# Designing a nanobody against a DUF4258 domain-containing protein

The surface this nanobody covers, on a DUF4258 domain-containing protein from Alphaproteobacteria, comprises short helical stretches, adjoining loops and part of a strand. It mixes exposed nonpolar side chains with hydroxyl and charged groups.

Target sequence: MKPIVFAPQAPFKIAQRRLWSTWVERCVRQPDWIENDPTDPTVERRFAVIPEHDARVLRVAVRETEREFFVISAFFDRGARKRHAAKHL

Starting nanobody: QVQLVESGGGLVQAGDSLRLSCAASGRTGGIVMMGWFRQAPGKERERVASIVWSDRGKDYADSVKGRFTISRDNAKRTLYLQMNTLKPEDTAVYYCAAEFITLRDYWGQGTQVTVSS

Modelled complex:
Amino acid sequence: MKPIVFAPQAPFKIAQRRLWSTWVERCVRQPDWIENDPTDPTVERRFAVIPEHDARVLRVAVRETEREFFVISAFFDRGARKRHAAKHL
Amino acid sequence: QVQLVESGGGLVQAGDSLRLSCAASGRTGGIVMMGWFRQAPGKERERVASIVWSDRGKDYADSVKGRFTISRDNAKRTLYLQMNTLKPEDTAVYYCAAEFITLRDYWGQGTQVTVSS
């Protein structure tokens, strides 16, 4: 499997946001949906519903290369469902 | 590389208290967060509580806030969950989990908590 790589500060930021790495990995490898990042064409926003956390939607910004997924950010995005529904009417 | 063993589960009456323990052994350096999850039969596993290692920041699921308290004893390498005012809805297998600076997580085998009405 293509490895998932994080910035050096990511473990502390992930813990501060009460995220578990298995949730981030799930979102990167098996997203429920994907959007392009509006400001950087090399970056995707990947989204997954996390049943363990009240079915909230996790957003992960990644840059994918042939060798890796580089995780830029991860957090629960409270508006993601509404925005996704509006774009896919 | 690390082993987590839960204990303290059992059968209790609604309104009772229980204290769960999670003993950590092996390489415990590098933990950035620990927590408790639970899973009732036929339901998705849910978070219960977590504690961030660096600043001891705590998080609780809304369903347990005010009733459950997570804490840690660094000297004993033990995580605790104090569960007060137990309800039948708290019946589940409770799992201890640890997240490491290497961005790997480890899980215990679970301990059963059953709350009868």
């Amino acid at each position: 499997m293509k490895p998932i790589v994080f910035a050096p500060q990511a473990p502390f930021k992930i813990a501060q946001r009460r995220l578990w790495s298995t949730w981030v990995e799930r979102c990167v490898r098996q997203p429920d949906w994907i959007e392009n990042d509006p400001t950087d064409p090399t970056v995707e926003r990947r989204f997954a519903v996390i049943p363990e956390h009240d079915a909230r939607v996790l957003r992960v910004a990644v840059r994918e290369t042939e060798r890796e997924f580089f995780v830029i950010s991860a957090f629960f995005d409270r508006g993601a469902r509404k925005r996704h529904a509006a774009k896919h009417l | 590389q690390v082993q987590l063993v839960e204990s303290g589960g059992g059968l209790v009456q609604a309104g009772d208290s229980l204290r769960l323990s999670c003993a950590a052994s092996g390489r415990t350096g590098g933990i950035v967060m620990m927590g408790w999850f639970r899973q009732a039969p036929g339901k998705e596993r849910e978070r219960v509580a977590s504690i961030v290692w660096s600043d001891r920041g705590k998080d609780y699921a809304d369903s347990v806030k005010g009733r459950f308290t997570i804490s840690r004893d660094n000297a004993k390498r033990t995580l605790y969950l104090q569960m007060n005012t137990l309800k039948p809805e708290d019946t589940a297998v409770y799992y201890c989990a640890a997240e490491f600076i290497t961005l790997r997580d480890y899980w215990g085998q679970g301990t059963q908590v059953t709350v009868s009405s």

Numbering runs sequentially along each chain, without an antibody scheme. Initially, the nanobody's CDR1 and CDR2 loops meet target Ala15, Arg18 and Trp20, while CDR3 reaches from target Phe6 to Thr22. Its framework covers target Trp20, Trp23 and the Pro51–Asp54 loop.

All structures and effects on binding described here are computed rather than measured. Each trial alters the current lead, the best design so far, and is compared with it.

## Trial 1: Position 55

With p.Asp55His in CDR2, computed binding goes down. Binder Asp55 has no consistent target contact, and the histidine variant cannot be docked reliably, so contacts do not explain the result. Aspartate stays.

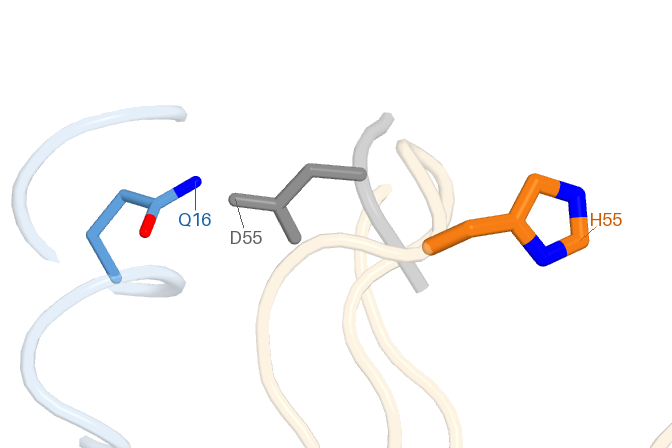
The p.Asp55His variant is overlaid on the earlier pose near Gln16, with the old side chain gray, the new one orange and target residues blue. The close-ups each come from a single predicted structure, whose polar contacts are dashed; only those that persist from model to model count as bonds in the text.

## Trial 2: Positions 32 and 97

Pairing p.Val32Trp with p.Ala97Ile gives a large predicted loss. In the lead, binder Val32 rests on target Ala15 and binder Ala97 on target Trp20. Either larger side chain could crowd its partner, but the variant's pose is too uncertain to tell. Neither change is kept.

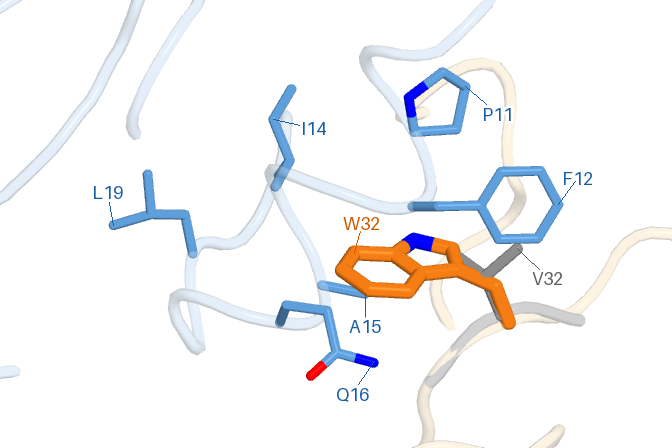
The p.Val32Trp change is overlaid on the earlier pose beside target Pro11, Phe12 and Ala15.

## Trial 3: Positions 35 and 58

The changes p.Gly35Val and p.Lys58Arg are expected to reduce affinity sharply. Binder Gly35 only grazes target Trp20, as binder Lys58 does target Arg18. Valine may need room that glycine leaves free, though without a reliable pose the two effects cannot be separated. The lead stands.

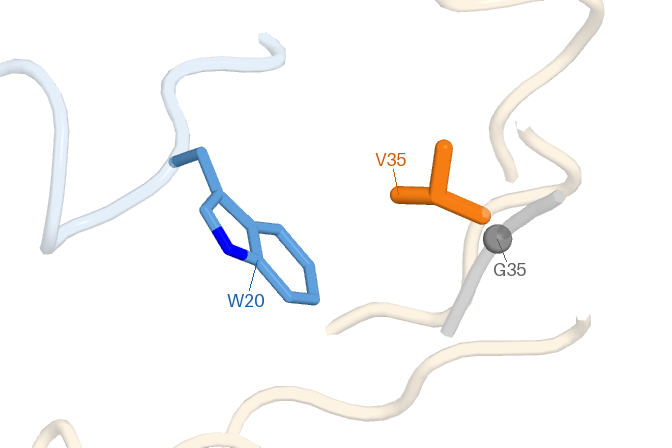
The p.Gly35Val change is shown with target Trp20.

## Trial 4: Positions 33 and 55

Computed binding goes down steeply with p.Met33Trp and p.Asp55Asn, and both are dropped. The binder's flexible Met33 lies against target Arg18 and Trp20, where a rigid indole ring might fit poorly. However, position 55 changes too, and no dependable complex emerges.

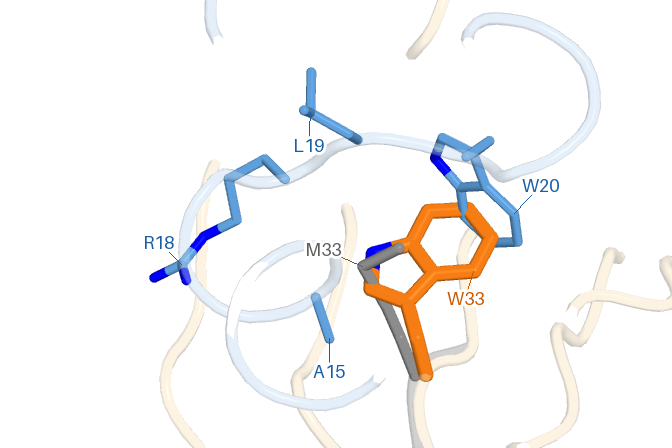
The p.Met33Trp change is overlaid on the earlier pose among target Ala15, Arg18, Leu19 and Trp20.

## Trial 5: Positions 55 and 59

Combining p.Asp55His with p.Asp59Glu produces a large predicted loss, leaving the lead unchanged. Binder Asp59 sits against target Arg18, and glutamate keeps its charge while lengthening its reach. The pair fares worse than histidine alone, suggesting that the extra length is unwelcome, although the pose is again unreliable.

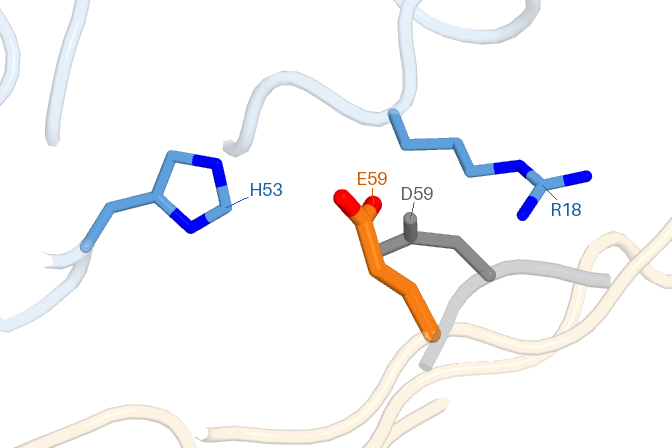
The p.Asp59Glu change is shown with target Arg18 and His53.

## Trial 6: Positions 55 and 97

Together, p.Asp55Glu and p.Ala97Trp are expected to reduce affinity greatly, and neither is retained. The variant has no trustworthy pose. A tryptophan may not fit where the binder's small Ala97 meets target Trp20, but the change at position 55 could also contribute.

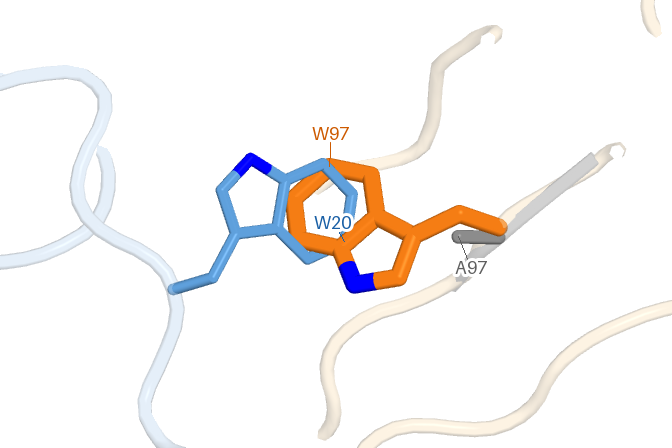
The p.Ala97Trp change is overlaid on the earlier pose beside target Trp20.

## Trial 7: Positions 57 and 101

For p.Gly57Gln with p.Ile101Leu, computed binding goes far down. Binder Gly57 brushes target Arg18, while binder Ile101 covers target Pro11 and Phe12. Glutamine adds bulk and leucine moves a branch point, but the uncertain model cannot show which matters. Both are discarded.

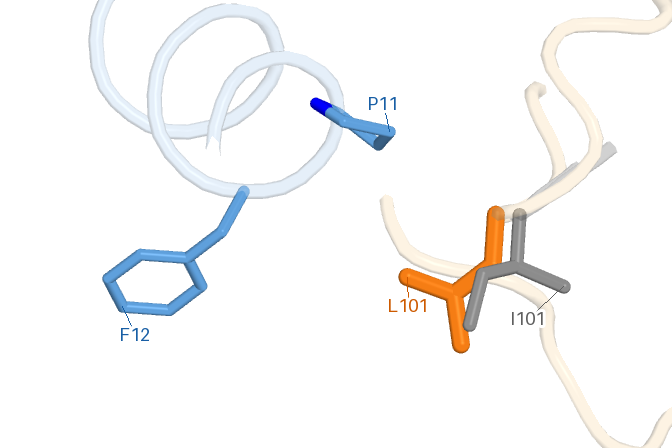
The p.Ile101Leu change is shown with target Pro11 and Phe12.

## Trial 8: Position 57

The single change p.Gly57Ser brings a predicted gain. Where glycine makes only glancing contact with target Arg18, serine forms a hydrogen bond. Its short polar side chain seems well matched to the arginine, adding an interaction with little extra volume. This variant becomes the current lead.

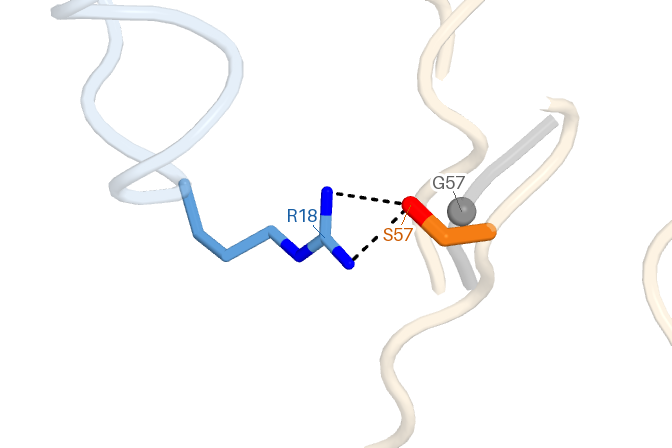
The p.Gly57Ser change is shown with target Arg18.

## Trial 9: Positions 35 and 97

Introducing p.Gly35Phe and p.Ala97Val causes a large predicted loss, so the lead is unchanged. Both enlarge small binder residues facing target Trp20. Crowding around that ring is a reasonable inference, consistent with earlier trials at these positions, but there is no reliable pose to confirm it.

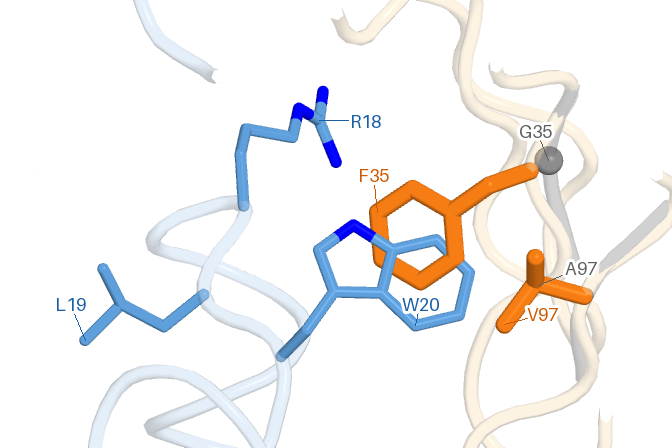
The p.Gly35Phe and p.Ala97Val changes are overlaid on the earlier pose near target Arg18, Leu19 and Trp20.

## Trial 10: Position 32

Computed binding goes up with p.Val32Leu, which is carried forward. Valine contacts only target Ala15, whereas leucine also reaches Pro11 and Phe12, probably burying more of this nonpolar helix face without the bulk of tryptophan.

CDR3 adjusts as well. Binder Asp105 gains hydrogen bonds to target Ser21 and Thr22, binder Glu99 loses its hold on the Ser21 side chain, and binder Ile101 leaves target Pro11.

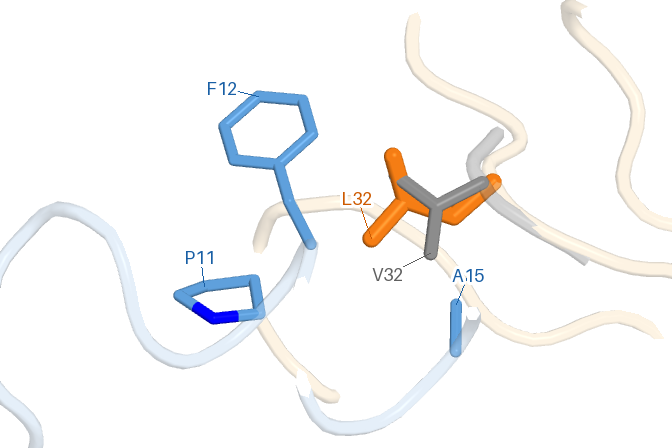
The p.Val32Leu change is shown with target Pro11, Phe12 and Ala15.

## Trial 11: Position 58

With p.Lys58Thr, computed binding stays about level. Both side chains merely skim target Arg18, so the lysine's length and charge appear to matter little at this interface. The lead keeps Lys58.

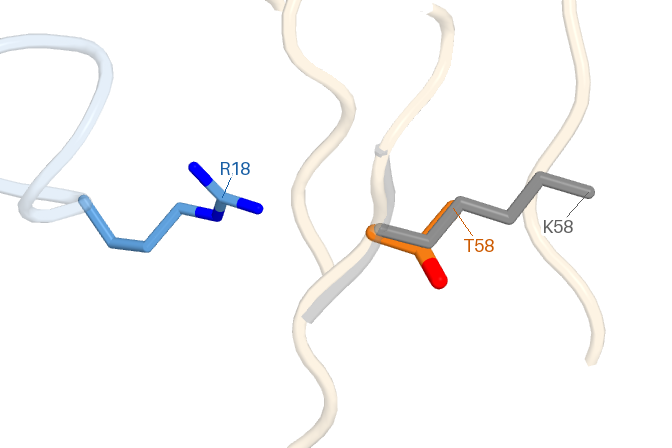
The p.Lys58Thr change is shown with target Arg18.

## Trial 12: Positions 98 and 103

The pair p.Ala98Gly and p.Leu103Met is expected to enhance affinity, and both enter the lead. Binder position 98 remains marginal to target Trp20. Methionine preserves leucine's contacts with target Phe6, Pro11, Ile14 and Ser21, including the backbone hydrogen bond to Ser21.

Elsewhere, binder Ile101 regains target Pro11, while binder Met33 loses a contact with target Ala15. Added flexibility may help CDR3 settle, but the contacts offer no clear explanation and neither change can be credited alone.

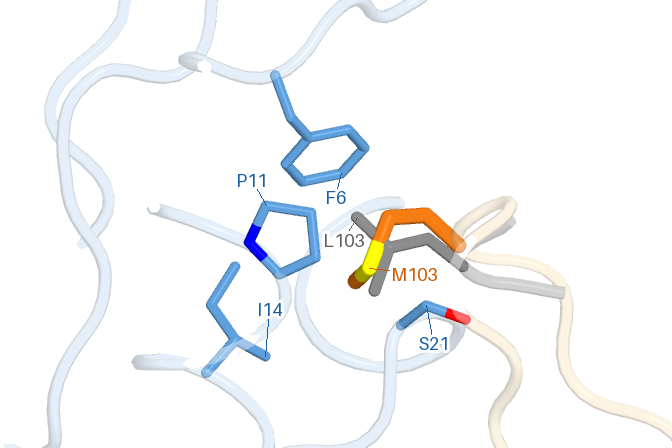
The p.Leu103Met change is shown with target Phe6, Pro11, Ile14 and Ser21.

## Trial 13: Position 29

The CDR1 change p.Gly29Asp leaves predicted affinity essentially unchanged. Neither residue engages the target consistently, so the new charge has no evident partner. Glycine is retained.

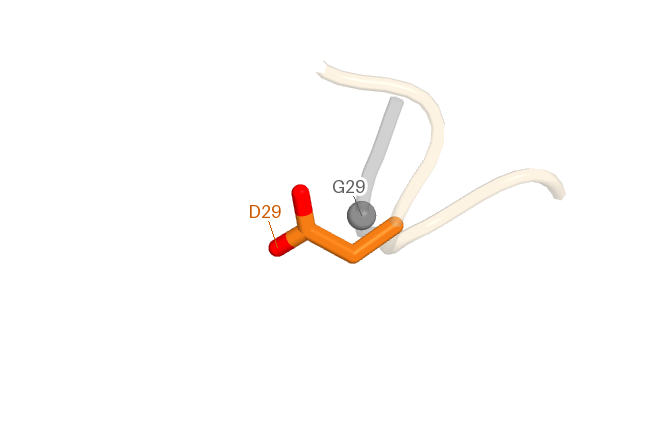
The p.Gly29Asp change is shown, with no target residue near enough to draw.

## Trial 14: Position 55

On its own, p.Asp55Asn gives a predicted loss and is set aside. In the current lead, binder Asp55 lightly touches target Gln16, whereas asparagine has no lasting contact. Binder Asp105 also loses target Trp20 and a hydrogen bond to the Ser21 backbone, although binder Glu99 regains the Ser21 side chain. Since histidine fares poorly too, aspartate may act indirectly, perhaps by shaping CDR2.

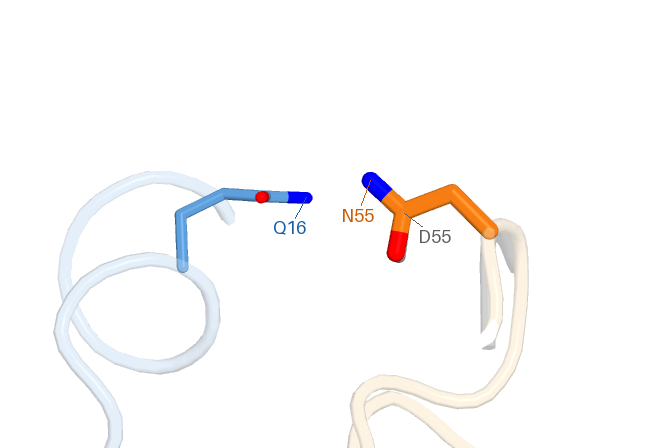
The p.Asp55Asn change is shown with target Gln16.

## Trial 15: Positions 99 and 100

Computed binding goes up when p.Glu99Leu accompanies p.Phe100Val, and the pair joins the lead. Binder Glu99 lies on target Trp20 and hydrogen-bonds to the Ser21 backbone. Leucine gives up that bond but nestles against target Ala15, Trp20 and Ser21. Binder Met33 recovers target Ala15, while binder Ile101 loses target Pro11 and binder Met103 loses its backbone bond to target Ser21.

Removing a charge from this largely nonpolar site plausibly helps. Position 100 makes no regular target contact with either residue, but an indirect contribution remains possible.

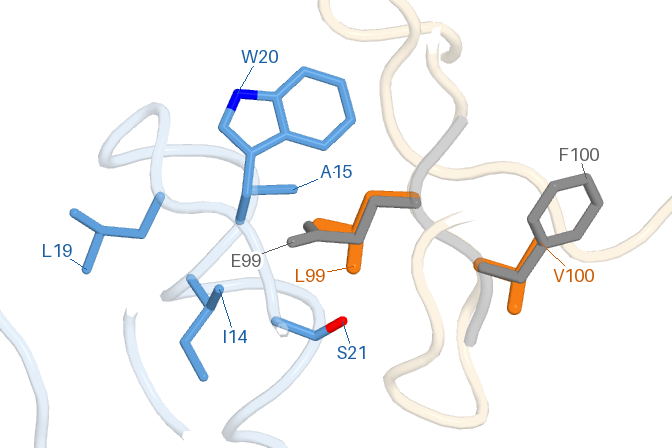
The p.Glu99Leu and p.Phe100Val changes are shown near target Ala15, Trp20 and Ser21.

## Trial 16: Position 105

The change p.Asp105Tyr is expected to reduce affinity markedly. Binder Asp105 rests against target Trp20 and Ser21 and hydrogen-bonds to both backbone and side chain of Ser21 and Thr22. Tyrosine merely leans on Thr22, and a restored backbone bond from binder Met103 to target Ser21 does not compensate. A compact carboxylate seems suited to these closely spaced donors at the start of a helix. Aspartate stays.

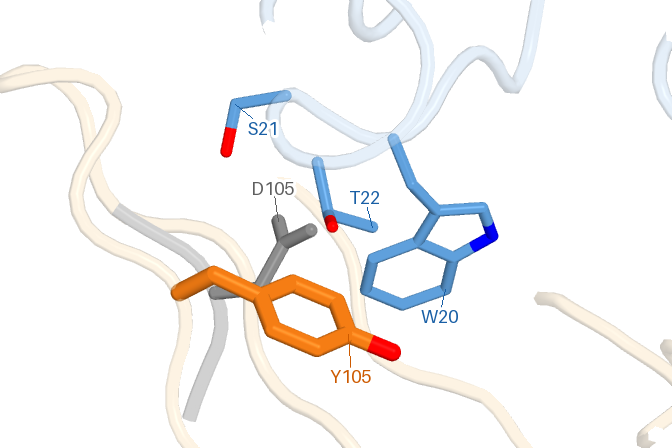
The p.Asp105Tyr change is shown with target Trp20, Ser21 and Thr22.

## Trial 17: Positions 32 and 99

A predicted loss follows p.Leu32Asp with p.Leu99Arg, and both leucines are kept. Binder Asp32 gives up target Pro11 and Phe12 and scarcely reaches Ala15. Binder Arg99 still contacts target Ala15 and Trp20 and adds hydrogen bonds to the backbone of Pro11 and Leu19, but binder Ile101 loses target Phe12. The new bonds may not repay the lost nonpolar packing and the cost of burying charge, though the two changes are not tested separately.

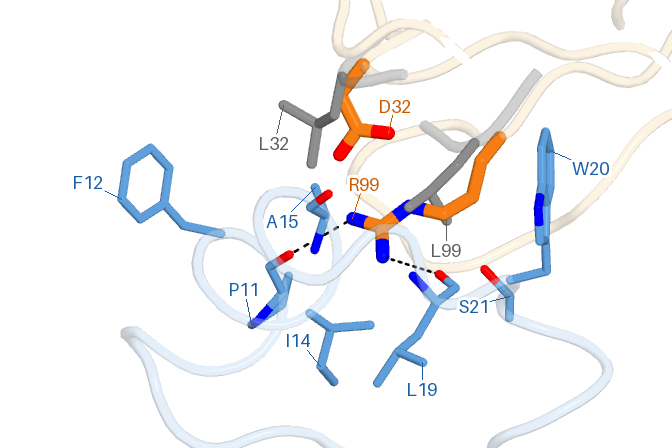
The p.Leu32Asp and p.Leu99Arg changes are shown with target Pro11, Phe12, Ala15, Leu19 and Trp20.

## Trial 18: Positions 35 and 105

With p.Gly35Thr and p.Asp105Ser, computed binding goes down sharply, and neither is adopted. Binder Thr35 and Trp107 gain packing against target Trp20. Binder Ser105 also touches that ring but lacks aspartate's hydrogen bonds to target Ser21 and Thr22, and the salt bridge from binder Arg47 to target Asp54 disappears. Losing the aspartate network could explain much of the result, as with tyrosine, although threonine may contribute.

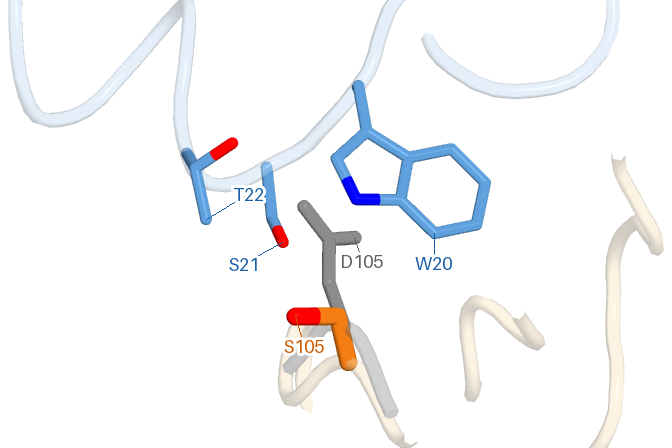
The p.Asp105Ser change is shown with target Trp20, Ser21 and Thr22.

## What the target asks of a binder

The best design is the lead from trial 15, carrying p.Val32Leu, p.Gly57Ser, p.Ala98Gly, p.Glu99Leu, p.Phe100Val and p.Leu103Met. Its modelled interface is confident, and its computed binding is far above that of the start.

Final nanobody: QVQLVESGGGLVQAGDSLRLSCAASGRTGGILMMGWFRQAPGKERERVASIVWSDRSKDYADSVKGRFTISRDNAKRTLYLQMNTLKPEDTAVYYCAGLVITMRDYWGQGTQVTVSS

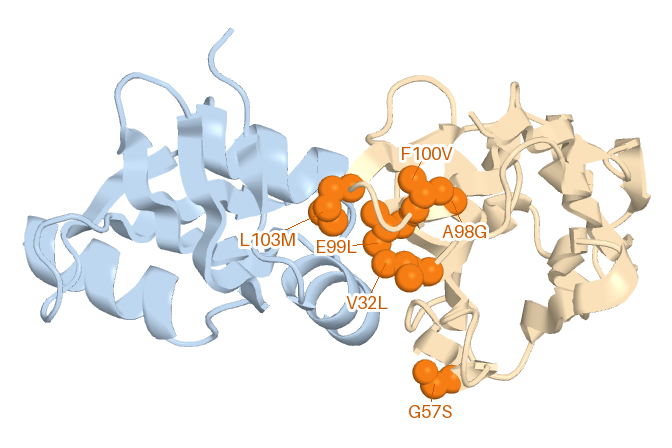
The whole final complex shows the target in pale blue and the binder in pale orange, with side chains that differ from the start as orange spheres.

The predictions favor medium-sized nonpolar side chains over the target surface formed by Phe6, Pro11, Phe12, Ile14 and Ala15, supplied by binder Leu32, Leu99, Ile101 and Met103. Target Trp20 is enclosed by binder Met33, Phe37, Ala97 and Leu99. Here the predictions favor keeping positions 35 and 97 small, though every enlargement comes paired with another change.

At polar sites, they favor short side chains: binder Asp105 for target Ser21 and Thr22, and binder Ser57 and Asp59 for target Arg18. Binder Glu44 and Arg47, never varied, hold the target's Pro51–Asp54 loop. The changes to avoid, by these predictions, are replacing binder Asp105 or Asp55, adding bulk around target Trp20, and putting charges in place of the binder's paired leucines at 32 and 99.